# Mutating a minibinder against YdjP

The target is the AB hydrolase superfamily protein YdjP.

Target sequence: MPPLTFDQARHLDVDGGRIAYYETGTGSRPIVWVHGLPLDSRSWAAQKEFFDPHARNVFLDLRGYGASDKLPPNVGSVTALYTADLAALITHLRLDSPTVVGFASAGHVALRFAAQHPQLLGKLAVLNGSPKFRRSDDWPHGFDDAGIAHFTDAAREGGIEGITDAVLDPDLVFADVDTARATELGSWFSEMSYNAGVETLLGFFDNISLDDDRHLLPAITVPTLVMSSTIGQEVPSSVSLHLRQTIPQARLAELPGTDHFAFATRPDLVNTLLHSFINDRPTPDH

Starting binder sequence: MKSVKVELDKKDEEFDKIFEKYYDKAVKLRRELHEDDGDDVVVMIFAYEVPDEDGDVIYVFEFVYMKLNDDGFLEPIELTKEDLEKIK

The two are predicted to dock like this:
Amino acid sequence: MPPLTFDQARHLDVDGGRIAYYETGTGSRPIVWVHGLPLDSRSWAAQKEFFDPHARNVFLDLRGYGASDKLPPNVGSVTALYTADLAALITHLRLDSPTVVGFASAGHVALRFAAQHPQLLGKLAVLNGSPKFRRSDDWPHGFDDAGIAHFTDAAREGGIEGITDAVLDPDLVFADVDTARATELGSWFSEMSYNAGVETLLGFFDNISLDDDRHLLPAITVPTLVMSSTIGQEVPSSVSLHLRQTIPQARLAELPGTDHFAFATRPDLVNTLLHSFINDRPTPDH
Amino acid sequence: MKSVKVELDKKDEEFDKIFEKYYDKAVKLRRELHEDDGDDVVVMIFAYEVPDEDGDVIYVFEFVYMKLNDDGFLEPIELTKEDLEKIK
Repeated sequence: MPPLTFDQARHLDVDGGRIAYYETGTGSRPIVWVHGLPLDSRSWAAQKEFFDPHARNVFLDLRGYGASDKLPPNVGSVTALYTADLAALITHLRLDSPTVVGFASAGHVALRFAAQHPQLLGKLAVLNGSPKFRRSDDWPHGFDDAGIAHFTDAAREGGIEGITDAVLDPDLVFADVDTARATELGSWFSEMSYNAGVETLLGFFDNISLDDDRHLLPAITVPTLVMSSTIGQEVPSSVSLHLRQTIPQARLAELPGTDHFAFATRPDLVNTLLHSFINDRPTPDH
Repeated sequence: MKSVKVELDKKDEEFDKIFEKYYDKAVKLRRELHEDDGDDVVVMIFAYEVPDEDGDVIYVFEFVYMKLNDDGFLEPIELTKEDLEKIK
């Protein structure tokens, strides 16, 4: 199955722009896939191949990414905008109790969405996501000011090339794959990053990263799967443990390896976990 | 044994510390079960509530160690008594 291409995109008018989305698959169970920084819906190629015979797949390009319009000027909260876009898409397509899958920065979007719109989804899956990406006195996880400056300085000094190299540093995001595979994924993901552009990527570091949605977690009442890489640079296992402890119907899967992009580097594990979770099947051993 | 169950009293003021301790032990055991093959082992963590005999809530954490089978599905790994003792 070939990956998605932009000419397959459909569009929905939303507040201040248009979002692109893609519908694939021959199954009846709806799954909504929300990519993270710096990617777009094409990054879900391994999931599309696996789930097309089992599901009705809906892939969303967040504003600024893929085939969607750029973020509007003077946007207040990007997380709020993305959450509203996701709700608008699910409503427009009249999806019946979809599973929403959010990766990393879109894991945050998915968490807020599930808390604010519990009637619009049936299940939530989050891979390496967090309710709060910046450290504070009561939250020792995520980026400190120097960590954020690393990326914003890379953008200032090197433009799109600089920030792309920083966010896709193979020592950070492909540490557990062989060099040939890391090069292949890195080149492919870099193209998505270049397509998004520097202002879009700064939307995470200058906007989304400032959000703290920990207070919303208890309101996530749907069944929730939290998938965590063993060593997540942006989202350590301790964040995923916090999600498990605070979301009432959460279960946690601790994945082996250090790969941030586990959906691409270990689709064998991620696809099987999601397939079992989406189909309401008990995990083995009860 | 295919899983490890840990019972925690939700009324315990140290609940988060106790849970984190068992979580750390569970992740450490994953590495020891398959030192050369640990890349194929997922630790699933389930949580559910059961009433005790007084009607209070006991919080149960269940740890299941899963490995990909030849058909591409995750299946549980059998744990020895020694393995269980490393967590409990």

All structures and binding outcomes here are computational predictions, not measurements.

## 1. I45V and Y59Q

The first mutant combines I45V in binder strand 2 with Y59Q in strand 3, and is predicted to impair binding strongly. In the parent, I45 forms a backbone hydrogen bond with target L252 and rests against it, while Y59 has no stable target contact. The mutant cannot be placed reliably, and neither mutation can be blamed alone. The starting design remains the parent.

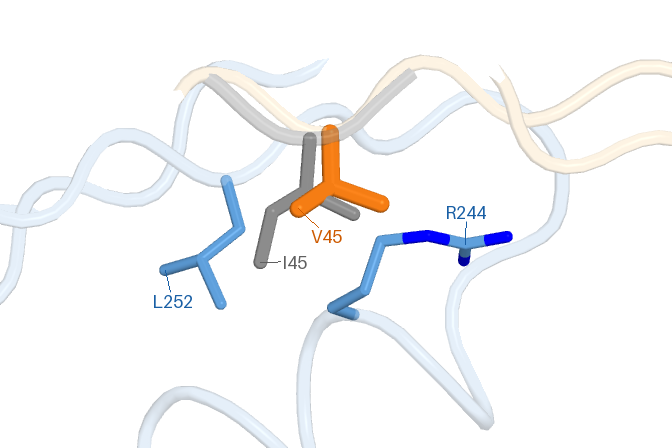
I45V beside target R244 and L252, with the old side chain gray, the new one orange and target residues blue. Only one of the repeated predictions is pictured each time, with dashes for its possible hydrogen bonds; the text goes by what most predictions agree on, which may be fewer bonds.

## 2. K2R and V43A

For K2R in a binder loop and V43A in strand 2, the predicted effect is negative. Position 2 loses its contact with target D285. A43 keeps the backbone hydrogen bond to target E254, and binder A47 gains one to target R244. The cost may therefore lie in side-chain packing, and both mutations are dropped.

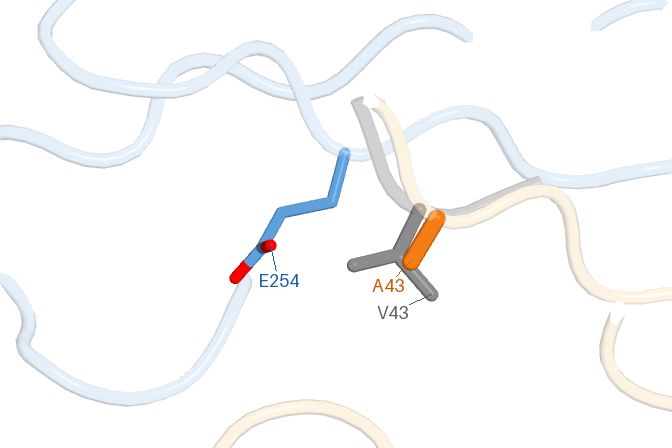
V43A beside target E254.

## 3. R30H

R30H, in binder helix 1, is predicted to impair binding. The long arginine reaches target P256, but histidine finds no lasting partner. The binder shifts, bringing other residues against P256 while its D39 loses a backbone hydrogen bond to target R266. Reach probably matters here, and R30 stays.

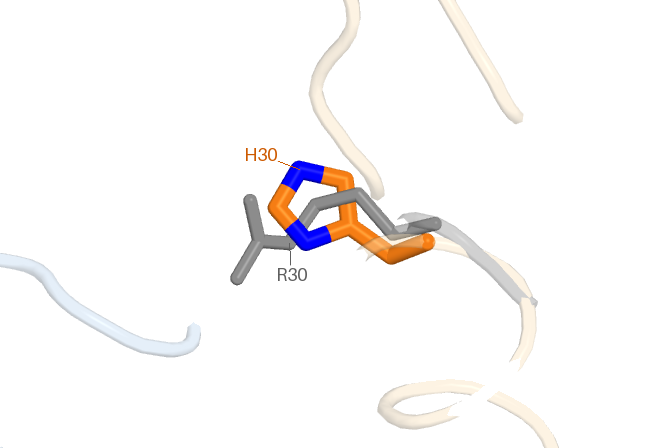
R30H, with the old binder overlaid on the new pose and no target residue near enough to draw.

## 4. I45K and F61L

Pairing I45K in strand 2 with F61L in strand 3 has a strongly negative predicted effect. No dependable complex emerges, and the parent is kept. Binder F61 has no regular target contact to lose, whereas I45 lies against target L252. A charged lysine plausibly suits that hydrophobic neighbor poorly, though this mutant does not isolate it.

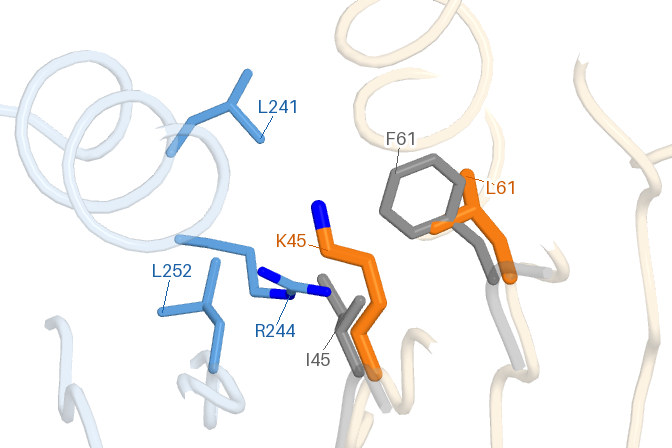
I45K and F61L overlaid on the parent's pose, near target L241, R244 and L252.

## 5. K2F, R30Y, F46R and E75D

Together, K2F, R30Y, F46R in strand 2 and E75D in strand 4 are predicted to impair binding severely. Binder K2 and R30 originally touch target D285 and P256, F46 lies against target R251 and T283, and E75 has no consistent partner. An arginine facing R251 could be repelled, but without a trustworthy pose this is conjecture. None is kept.

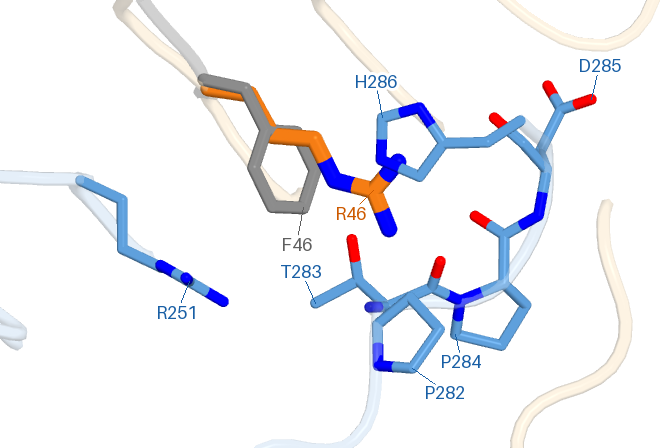
F46R overlaid on the parent's pose, near target R251 and P282 through H286.

## 6. M44F

The predicted effect of M44F, in strand 2, is strongly negative. The parent's flexible methionine fits among target R251, A253 and L273, whereas the mutant has no convincing placement. A rigid aromatic ring may be too bulky for this space, and the mutation is discarded.

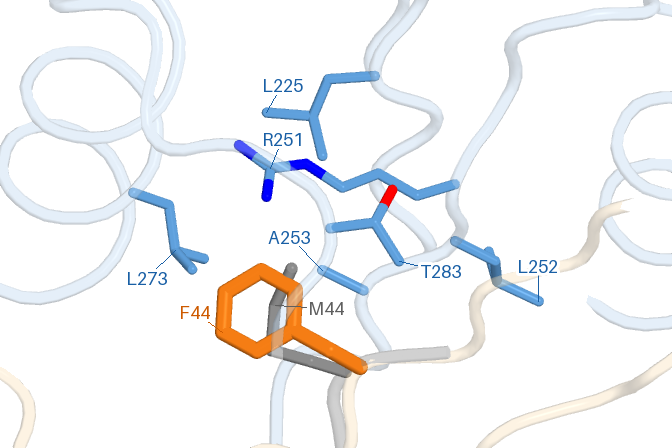
M44F among target L225, R251, L252, A253, L273 and T283.

## 7. D16F and M44I

D16F in helix 1 with M44I is predicted to impair binding. Binder D16 only grazes target Q245, while M44 sits within the interface. The mutant's pose is too uncertain to show which change matters, so the parent stands.

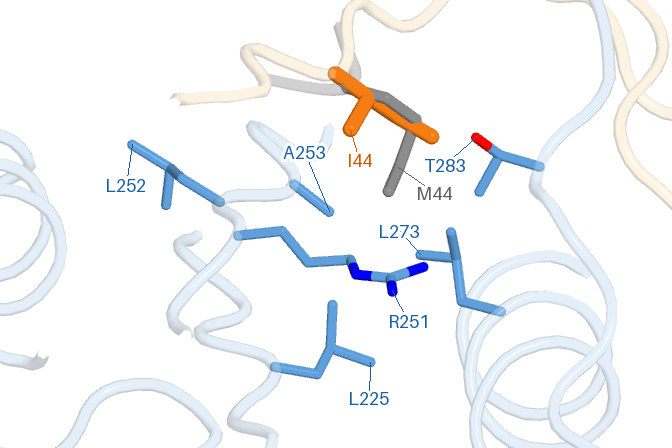
M44I overlaid on the parent's pose, with target residues including R251, A253 and L273.

## 8. F61L

On its own, F61L is predicted to improve binding. Neither side chain at this strand 3 position holds a target contact. Elsewhere, binder R30 gains packing against target E254, while binder V42 and M44 lose it with target A253 and L273, respectively. These contacts do not readily explain the gain, which may come from repacking within the binder. This mutant becomes the parent.

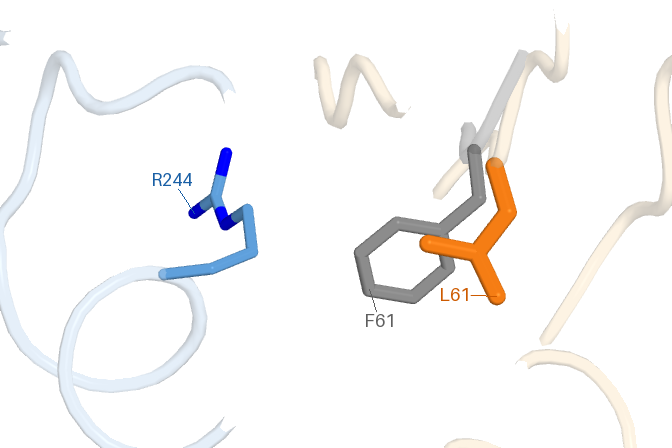
F61L with target R244.

## 9. D16F and I45V

Adding D16F and I45V to the new parent gives a strongly negative predicted effect. Binder D16 brushes target Q245 and I45 pairs with target L252, but the mutant cannot be positioned well enough to compare contacts. The cause is unresolved, and the pair is dropped.

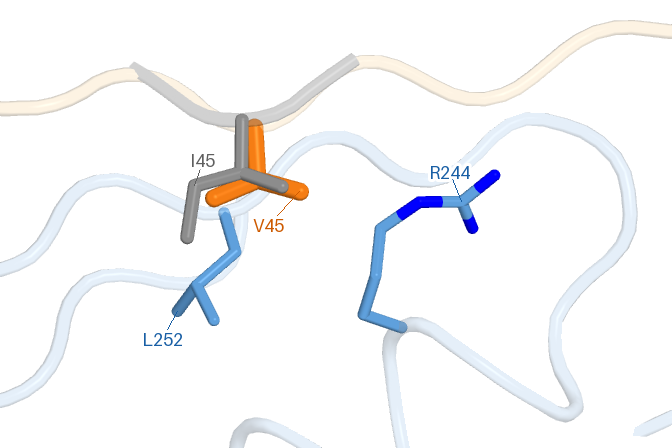
I45V beside target R244 and L252.

## 10. Y59Q

Y59Q alone is predicted to impair binding strongly. The tyrosine's faint contact with target R244 disappears. Binder F19, R30 and V42 also lose packing with target L241, E254 and L255, respectively, despite gains elsewhere. In this parent the ring may help support the binding face, and Y59 is retained.

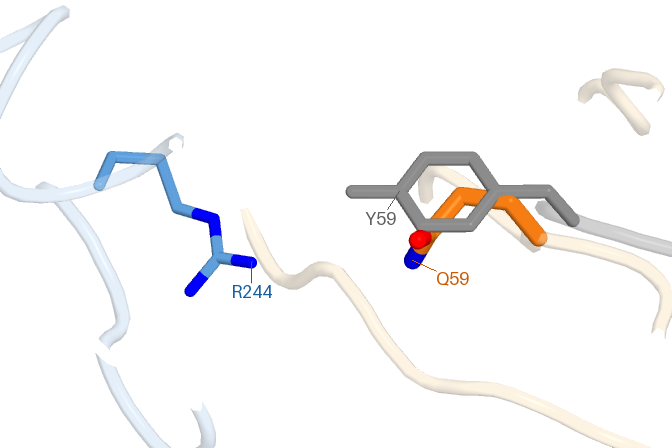
Y59Q near target R244.

## 11. M44I

With M44I alone, the predicted effect is negative. Methionine touches target L225, R251 and A253; isoleucine keeps R251 but trades the others for L273. Binder E20, R30 and V42 also lose packing. The branched side chain seems to seat this parent less well and is not adopted.

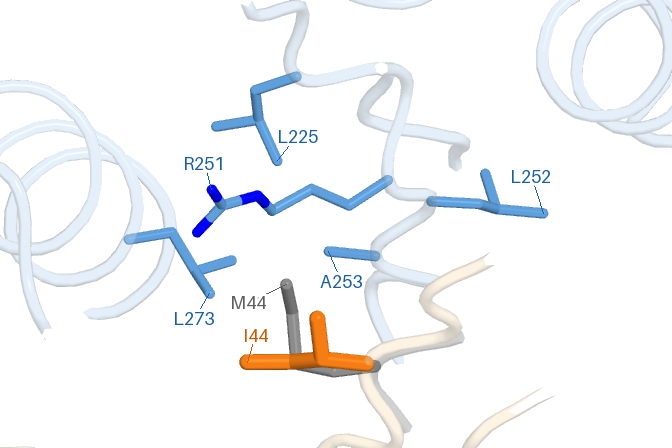
M44I among target L225, R251, L252, A253 and L273.

## 12. I45V and F46D

The neighboring strand 2 mutations I45V and F46D are predicted to improve binding. V45 preserves the backbone hydrogen bond and packing with target L252. Position 46 exchanges packing against target R251 for a salt bridge with target R244, and binder A47 and G72 gain backbone hydrogen bonds to target R244 and T272. Aspartate plausibly suits this arginine-rich patch, although its contribution is not isolated. Both mutations carry forward.

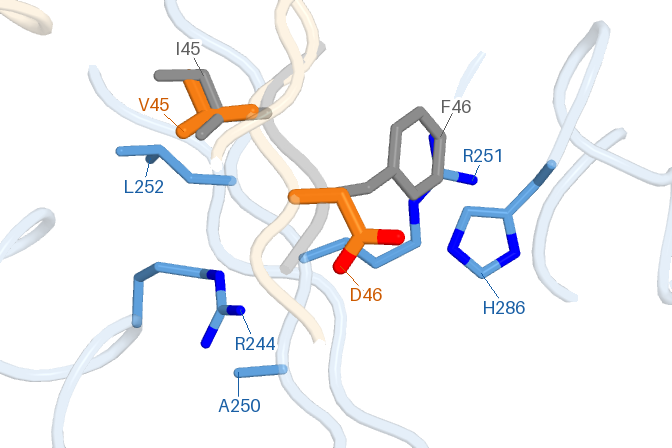
I45V and F46D near target R244, A250, R251, L252 and H286.

## 13. D46N and F73V

D46N with F73V in strand 4 is predicted to leave binding essentially unchanged. Neutral N46 gives up the salt bridge and only skims target R244 and R251, while position 73 stays in marginal contact with target T272. This suggests that the charge at binder position 46 is not essential. The parent is kept.

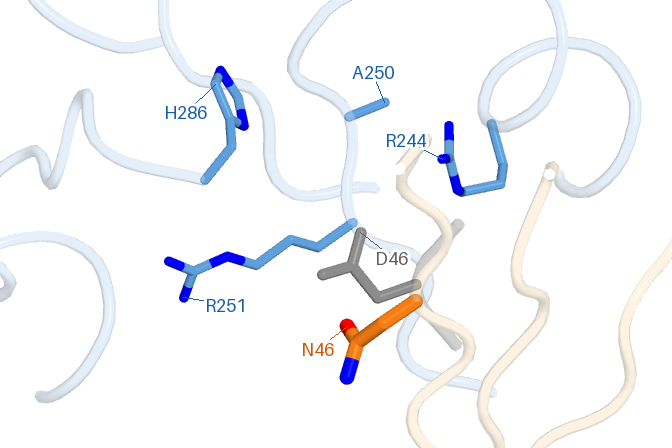
D46N near target R244, A250, R251 and H286.

## 14. F19G, Y23F, M44I and M66I

This mutant combines F19G and Y23F in helix 1, M44I in strand 2 and M66I in strand 3, and the predicted effect is positive. G19 surrenders most of the contact with target L241 and Q245. F23 keeps tyrosine's packing with target L241 and L252 and extends it to S237 and E254. I44 adds target R251 to A253, and I66 now lightly touches target L273.

Binder Y59 also gains a hydrogen bond to target Q245. Removing the ring at position 19 may let the helix settle differently, but no single mutation can take the credit. All four enter the parent, including M44I, which was unfavorable alone.

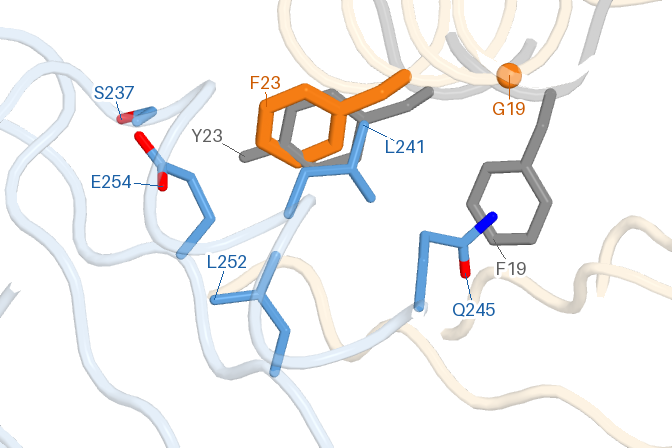
Y23F and F19G near target S237, L241, Q245, L252 and E254.

## 15. D16F and Y59Q

Combining D16F with Y59Q is predicted to impair binding sharply. Binder Y59 now hydrogen bonds to target R244 and Q245 and leans against the latter; Q59 keeps none of this. F16 gains only a glancing contact with target Q245, apparently too little to compensate. The parent is unchanged.

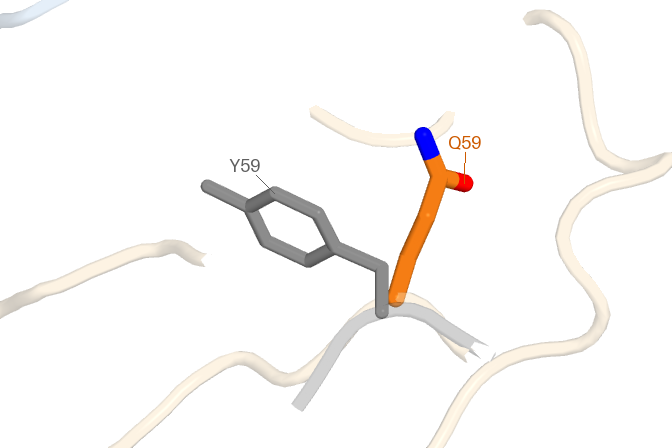
Y59Q, with the old binder overlaid on the new pose and no target residue close enough to show.

## 16. H34Q and Y59Q

For H34Q in helix 1 with Y59Q, the predicted effect is positive. Here Q59 retains a hydrogen bond to target Q245, and Q34 just reaches target P256, where histidine had no stable contact. Binder V27 and R30 gain packing against target E254, and R30 trades hydrogen bonds to the target backbone for an E254 salt bridge. The contrast with the previous mutant suggests that glutamine's fit at position 59 depends on the accompanying mutation. Both mutations are kept.

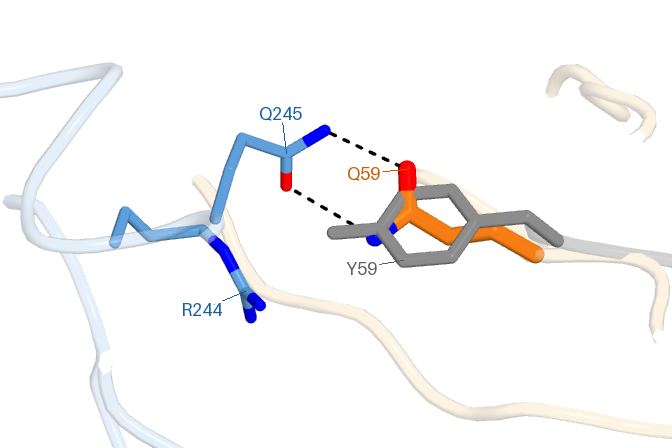
Y59Q near target R244 and Q245.

## The resulting design

Mutant 16 is the best design overall and is predicted to improve binding greatly over the start, with a confidently modelled interface. It carries F19G, Y23F, H34Q, M44I, I45V, F46D, Y59Q, F61L and M66I.

Final sequence: MKSVKVELDKKDEEFDKIGEKYFDKAVKLRRELQEDDGDDVVVIVDAYEVPDEDGDVIQVLEFVYIKLNDDGFLEPIELTKEDLEKIK

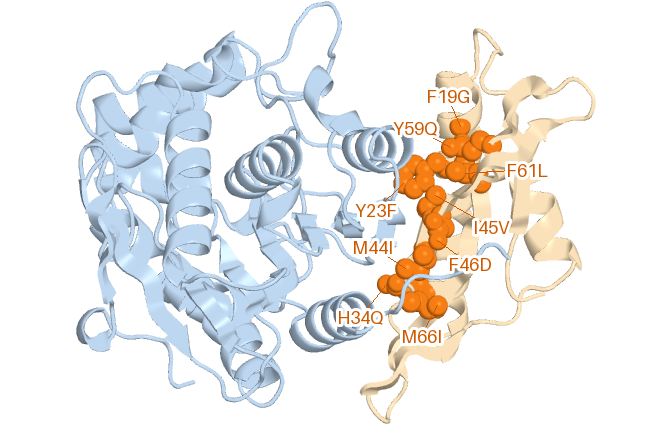
The final complex, with the target pale blue, the binder pale orange and side chains that differ from the start as orange spheres.

## What YdjP wants from a binder

The predictions favor a binder strand that pairs with the target's strand, through backbone hydrogen bonds from binder V43 and V45 to target E254 and L252. Aliphatic side chains suit binder positions 42 to 45. Position 46 accepts a small polar residue, aspartate or asparagine, beside the target's arginines; the final D46 forms a salt bridge with target R251.

Around that strand, the models favor an aromatic ring at binder position 23 against target L241 and L252, a long basic side chain at 30 for target E254, and a hydrogen-bonding one at 59 for target Q245. Binder D40 pairs with target R266, and binder L68 and L74 cover the target helix from D268 to L273, although these positions were never varied.

The predictions argue against phenylalanine at binder position 44 and histidine at 30. Lysine at 45, arginine at 46 and phenylalanine at 16 are also suspect, though seen only in combinations. M44I, I45V and Y59Q each appear in both favorable and unfavorable mutants, so they are best judged together with the rest of the binder.